# A minibinder against glutamyl-tRNA amidotransferase

The target is glutamyl-tRNA amidotransferase from Candidatus Gottesmanbacteria.

Target sequence: MIKNDIEQSIIKALKERNTSELKVLRFVLSEIKYAEINQQKDLFDEEVSSILQKELKKRKEAIELFKKVDKNDLVKDEEKQLTVIQRYLPAQMAEEELNQIIDQTLSGLTDTSNIGKIIGLVVSQTKGRADGSLVATLIKQKLSSA

Starting binder: SESPDERRSRLMKMEIAQQFYNPVKELLAEGGFSPSSERKLRRQARRLERAANGDVDKLDETILALEAVLAE

This is the structural model for those sequences.
């Protein structure tokens, strides 16, 4: 289970005094635990993977902002955190499978003007196996070519 | 009184505190810290023990202080 792997990695990082990794993993585990509180149940790999993907998206967005303001040290720090989180992601969905989900989602809608809603619907079906930025890009491409 | 959500949150913080407490005790037994860092680490260990027993109000502060000591 991904949650247990993260818990073991926190213990290892603490004993090795790897404070940069400890900080990232502690934050991620805290997000998982708070989600368990809000849903009043334990989360398993599907839900944990979705949380990890959201955290990856946040770091990718931060990286782009720091690049725009030439904060290269902050970019490097965010990239290290992103690499740590990526270790716990399951095998990613093939683009072909993702395109099938997108096509099915779009075919079920008569109003495609709310792209944020469409992205949310698709991401929920990927069960934490897809990058939200890639999903958004593919959806925008399909809507532009229609 | 404490709501069910507040109780669940407190219980999860107690679990987090216990997860940190045992490794911190092992680090203290291993040694290798300056006297100042060792004193700070022992303080955080006591706060983790209190949090593991239900006194969780300062858990976030305790973990931040622990990380700062380990980075010294």
């Amino acid at each position: 289970m991904i949650k247990n792997d993260i818990e073991q990695s926190i213990i290892k990082a603490l004993k090795e005094r790897n404070t940069s990794e400890l900080k990232v993993l502690r934050f991620v585990l805290s997000e998982i635990k708070y989600a368990e509180i809000n849903q009043q149940k334990d989360l398993f790999d599907e839900e944990v993977s979705s949380i990890l993907q959201k955290e990856l998206k946040k770091r990718k967005e931060a990286i782009e902002l720091f690049k725009k303001v030439d904060k290269n040290d902050l970019v490097k720090d965010e990239e290290k955190q992103l690499t740590v989180i990526q270790r716990y992601l399951p095998a990613q969905m093939a683009e072909e499978e993702l395109n099938q989900i997108i096509d099915q989602t779009l075919s079920g809608l008569t109003d495609t003007s709310n792209i944020g809603k469409i992205i949310g619907l698709v991401v929920s079906q990927t069960k934490g196996r897809a990058d939200g930025s890639l999903v958004a890009t593919l959806i925008k491409q399909k809507l532009s070519s229609a | 009184s404490e709501s069910p959500d507040e109780r669940r949150s407190r219980l999860m913080k107690m679990e987090i505190a216990q997860q940190f407490y045992n490794p911190v005790k092992e680090l203290l037994a291993e040694g290798g810290f300056s006297p100042s860092s060792e004193r700070k680490l022992r303080r955080q260990a006591r706060r983790l023990e209190r949090a593991a027993n239900g006194d969780v109000d300062k858990l976030d502060e305790t973990i931040l202080a622990l990380e700062a000591v380990l980075a010294e």

All structures and binding changes here are computed predictions, not laboratory measurements.

## Helix 1 and the interface edge

Which way does affinity for the target move with G31Y and A71S?

Result: Downward, in the prediction. Binder G31, in a loop, only grazes target R17, and A71 on helix 3 grazes target T19. The variant cannot be placed reliably on the target. The loop may need glycine's flexibility, but neither mutation is tested alone. The starting design remains the current lead.

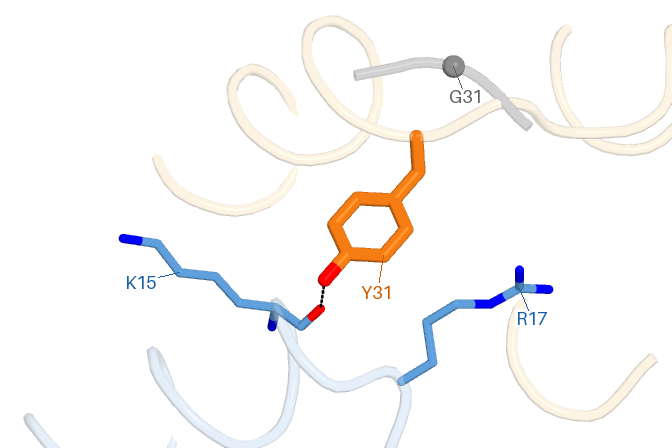
G31Y beside target K15 and R17, with the old residue gray, the new one orange and target residues blue. Dashes in these pictures mark polar contacts in a single prediction; only those that persist from model to model count as bonds in the text.

Is binding lost with F20Y and E26D?

Result: No, predicted binding is about the same. On helix 1, F20 lies against target I10, L14, L22 and R26, whereas tyrosine keeps only L14. D26 retains the salt bridge to target K15, while binder L27 loses target L14. The thinner packing leaves the even outcome unexplained. Neither mutation is kept.

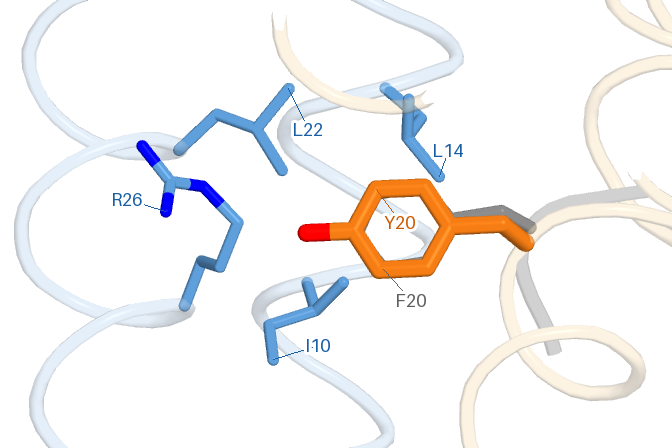
F20Y with target I10, L14, L22 and R26.

Does pairing E15R with L70D favor or disfavor binding?

Result: It disfavors modelled binding, and both are dropped. Binder E15 forms a salt bridge with target K33, which arginine would probably repel. L70D puts a charge near target L14, T19 and L22, a largely nonpolar spot. Either could hurt, and no dependable pose emerges.

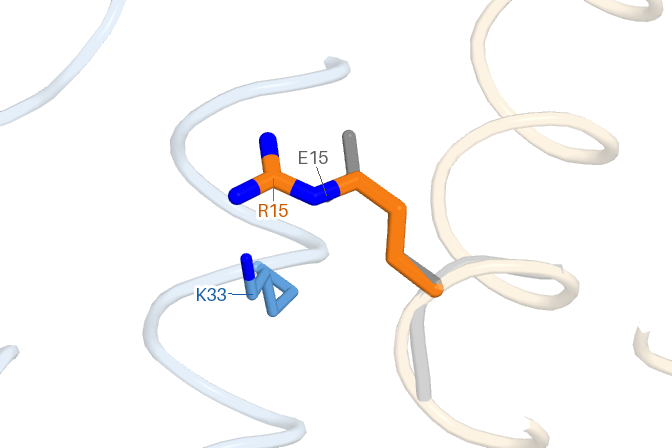
E15R near target K33, with the variant overlaid on the earlier design's pose.

Is binding diminished in the Q19M, I63L variant?

Result: No; it is predicted to be greatly enhanced. Binder Q19 hydrogen-bonds to target E7, while methionine rests against E7, I10 and L29. Position 63 on helix 3 contacts target R26 before and after. Added hydrophobic burial at 19 is a plausible reason, although the two effects are not separated. This variant becomes the current lead.

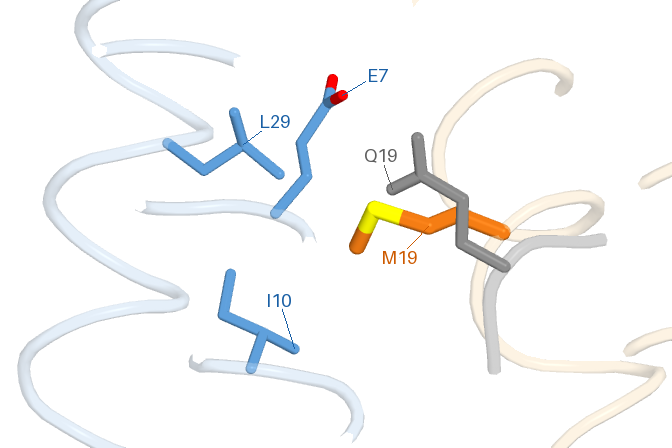
Q19M with target E7, I10 and L29.

If you tried D5R with V24T, what would you anticipate?

Result: A predicted improvement, and both carry forward. D5, early in helix 1, has no lasting target contact, but the longer arginine hydrogen-bonds to target N38. Position 24 only brushes target L14 either way, and binder P23 gains contact with target K15. The added contacts may account for the gain.

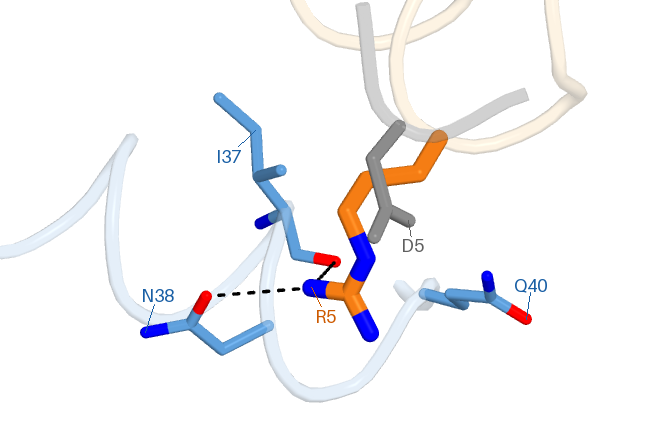
D5R near target I37, N38 and Q40, with the old binder overlaid on the new pose.

## The binding faces of helices 1 and 3

In which direction does affinity move with M19R and L66V?

Result: Sharply downward, as modelled, so the current lead stands. Binder M19 nestles among target E7, I10, I11 and L29, while L66 hardly reaches target L14. The variant has no trustworthy pose. Arginine's charge probably suits this mostly hydrophobic patch poorly, though L66V may contribute.

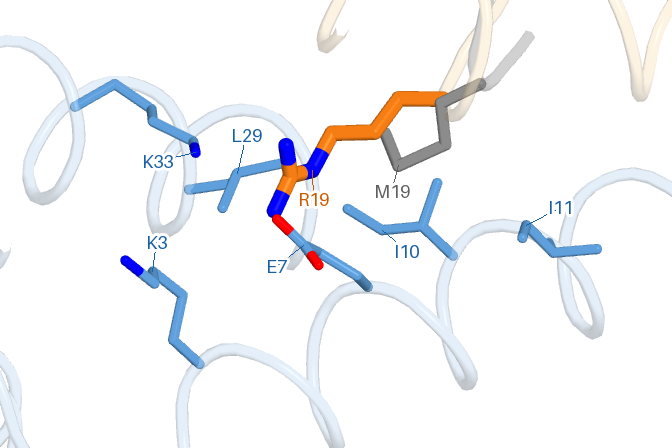
M19R overlaid on the earlier design's pose, with target K3, E7, I10, I11, L29 and K33.

Is binding lost with I16A and E67D?

Result: Yes, predicted binding declines steeply, and both are discarded. Alanine gives up I16's faint contact with target K33, while D67 keeps the salt bridge to target R26. Elsewhere, binder M19 loses target I10 and L29, and binder F20 loses target L22. The shorter side chains may shift the binder enough to loosen its hydrophobic packing.

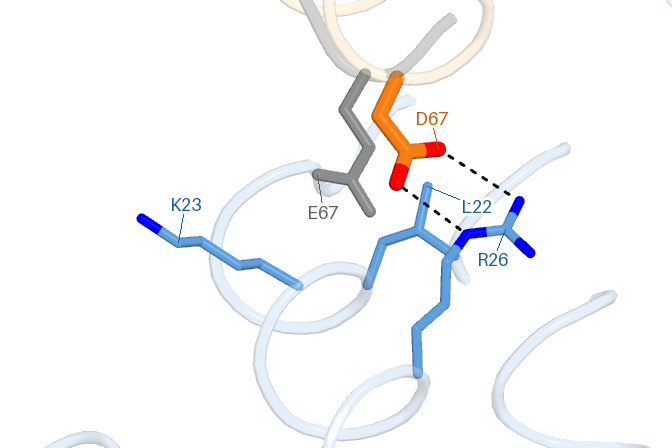
E67D with target L22, K23 and R26.

Does L64D favor or disfavor binding?

Result: It favors binding in the prediction. L64 on helix 3 scarcely meets target R26, whereas aspartate forms a salt bridge with it, alongside binder E67. This lone mutation earns the credit, probably through charge pairing, and joins the current lead.

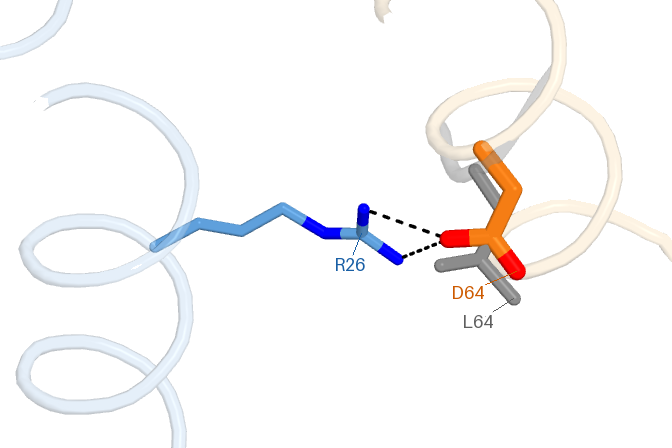
L64D beside target R26.

Is binding diminished in the M19S, E67K variant?

Result: Yes, computed binding is greatly diminished, with no reliable pose. Serine is probably too small and polar to replace methionine against target I10, I11 and L29. E67K turns a salt-bridge partner of target R26 into a like charge. Neither is retained.

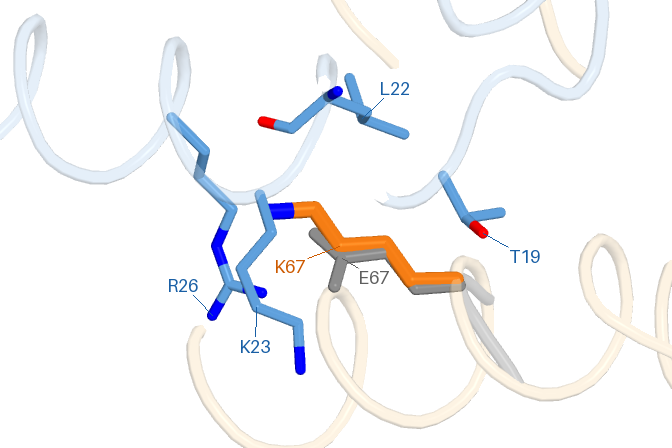
E67K overlaid on the earlier design's pose, with target T19, L22, K23 and R26.

What would you anticipate from L27D together with L63N?

Result: A large predicted decline, leaving the current lead unchanged. Binder L27 covers target L14 and K15, and L63 lies along target R26. The variant's placement is uncertain, but replacing both leucines with polar groups plausibly sacrifices nonpolar packing.

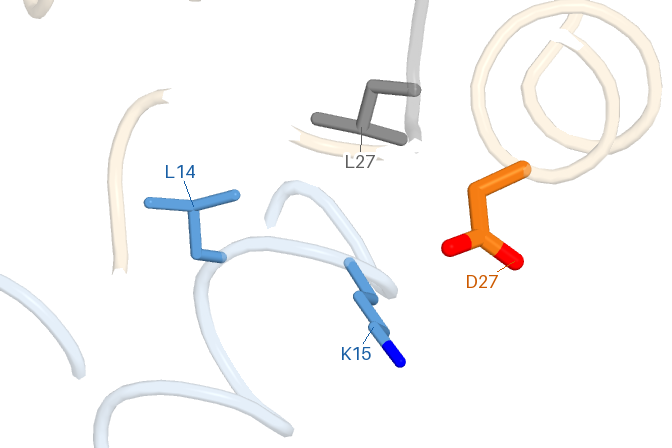
L27D overlaid on the earlier design's pose, with target L14 and K15.

## Helix 2 and the N-terminal side of helix 1

Which way does affinity move with R47N?

Result: Essentially nowhere; predicted affinity stays put. Neither arginine nor asparagine at this helix 2 position makes steady contact with the target, which likely explains the indifference. The mutation is not adopted.

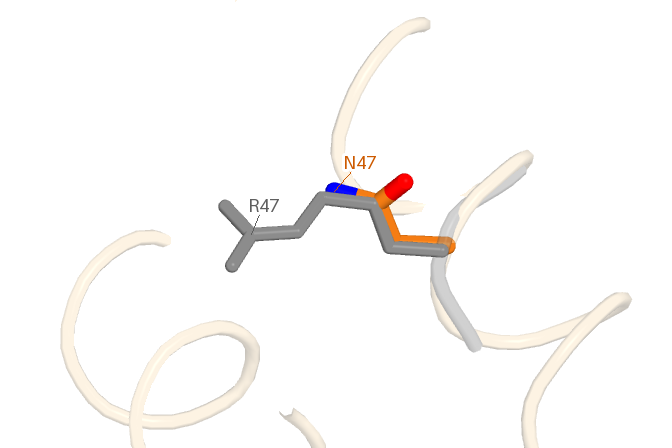
R47N, with no target residue near enough to draw.

Is binding lost with R8L?

Result: No, it is predicted to be preserved. Binder R8 touches target I37, Q40 and K41 and forms a salt bridge with D42. Leucine keeps only I37, suggesting that the other contacts add little, as is common for exposed polar interactions. The current lead keeps R8.

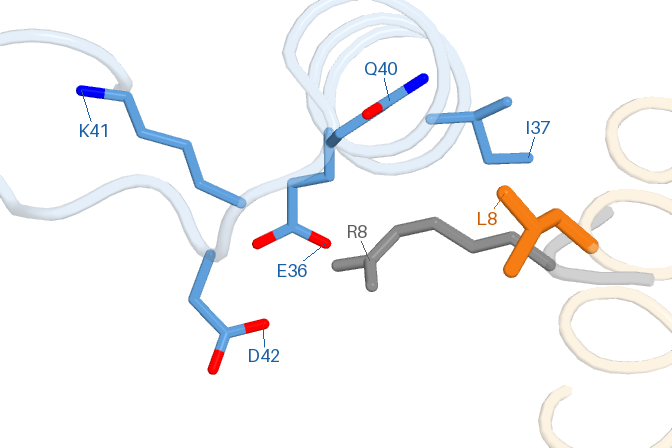
R8L with target E36, I37, Q40, K41 and D42.

Does combining S9V with M19I favor or disfavor binding?

Result: It favors modelled binding, and both enter the current lead. Binder S9 only skims target I37, while valine sits against Y34 and I37. I19 keeps just target E7 from methionine's partners. Binder I16 gains target K33, although R8 loses target K41 and D42, and E67 loses target L22. The new packing may outweigh those losses, but neither mutation can be credited alone.

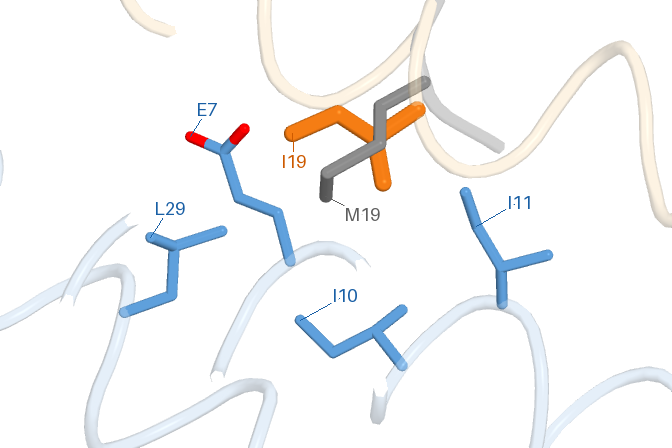
M19I with target E7, I10, I11 and L29.

## Around target R26 and Y34

Is binding diminished in the T24V, L63D variant?

Result: Yes, greatly diminished in the prediction, so both are rejected. Position 24 still only grazes target L14. D63 adds a salt bridge and a backbone hydrogen bond to target R26, but binder D60 loses its own backbone bond there. Binder R5 and I16 also lose packing against target I37 and K33, respectively. Another acid among binder D60, D64 and E67 may crowd too much charge together.

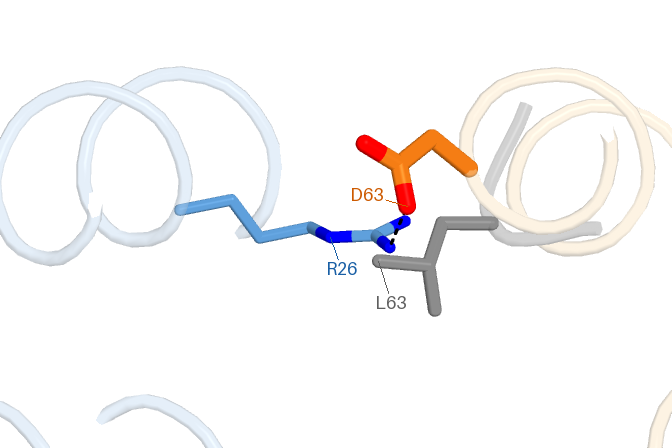
L63D beside target R26.

If you tried I19Y with D60W, what would you expect?

Result: A steep decline in computed binding; neither is kept. Y19 adds a hydrogen bond to target E7 and contact with L29. W60 meets target R26, S30 and Y34, hydrogen-bonding to Y34, but forfeits D60's salt bridge and backbone bond to R26. Binder V9 loses target Y34, and I16 loses target K33. The bulky rings may displace better interactions than they make.

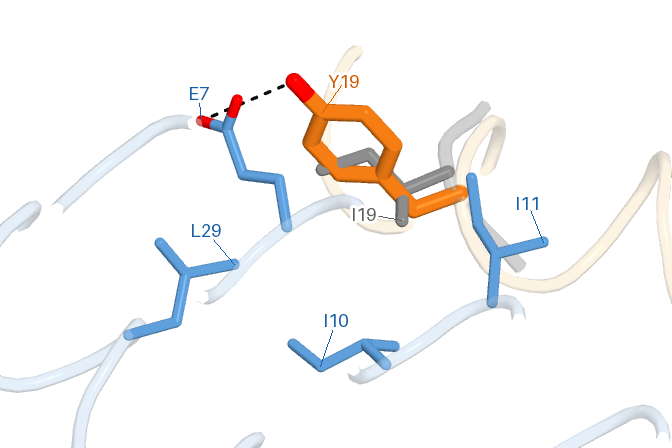
I19Y with target E7, I10, I11 and L29.

Where does affinity go with M12Q and L63R?

Result: Far downward, as predicted, and the current lead holds. Binder M12 rests on target K33, Y34 and I37, whereas glutamine finds no stable contact. R63 still touches target R26 but brings a like charge close. Binder R5 also loses target I37 and N38, and V9 loses target Y34. Lost packing and repulsion may both contribute.

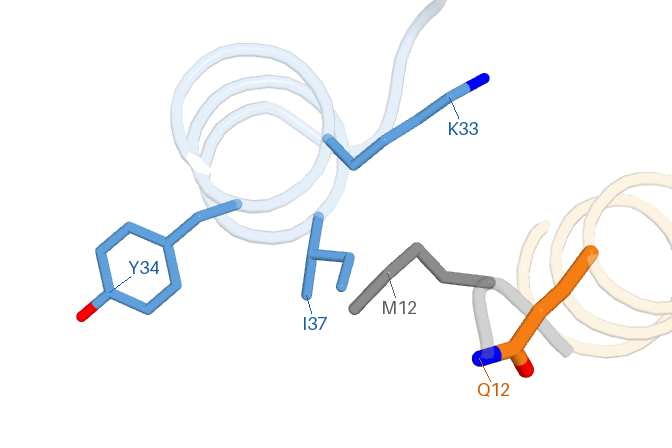
M12Q with target K33, Y34 and I37.

## The whole interface

The best design carries D5R, S9V, Q19I, V24T, I63L and L64D, and is predicted to bind far better than the start.

Final binder: SESPRERRVRLMKMEIAQIFYNPTKELLAEGGFSPSSERKLRRQARRLERAANGDVDKLDETLDALEAVLAE

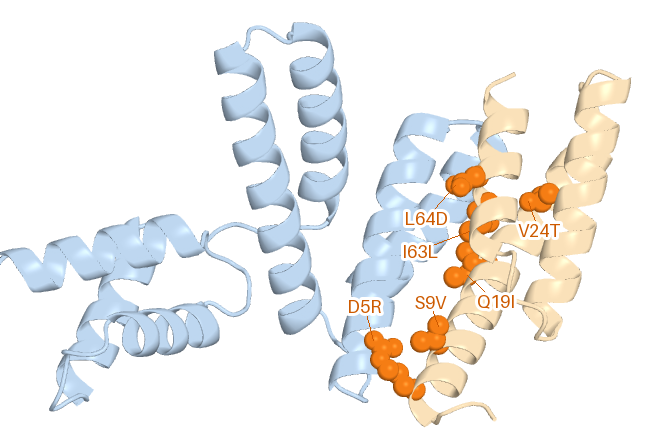
The final complex, with the target pale blue, the binder pale orange and side chains that differ from the start as orange spheres.

The predictions favor a hydrophobic face along binder helix 1. V9, M12 and I16 cover the target's K33, Y34 and I37 patch, while F20, P23 and L27 surround target L14. Isoleucine or methionine appears to suit position 19. Polar partners flank this face: binder R5 for target N38, E15 for target K33, and an acid at 26 for target K15.

On helix 3, the predictions favor enclosing target R26 with acids at 60, 64 and 67 and leucine at 63. They disfavor variants with positive charge at 15, 63 or 67, polar replacements at 12, 19, 27 or 63, shortened side chains at 16 and 67, or large rings at 19 and 60. Most of these preferences come from paired mutations, so each position's share is an inference.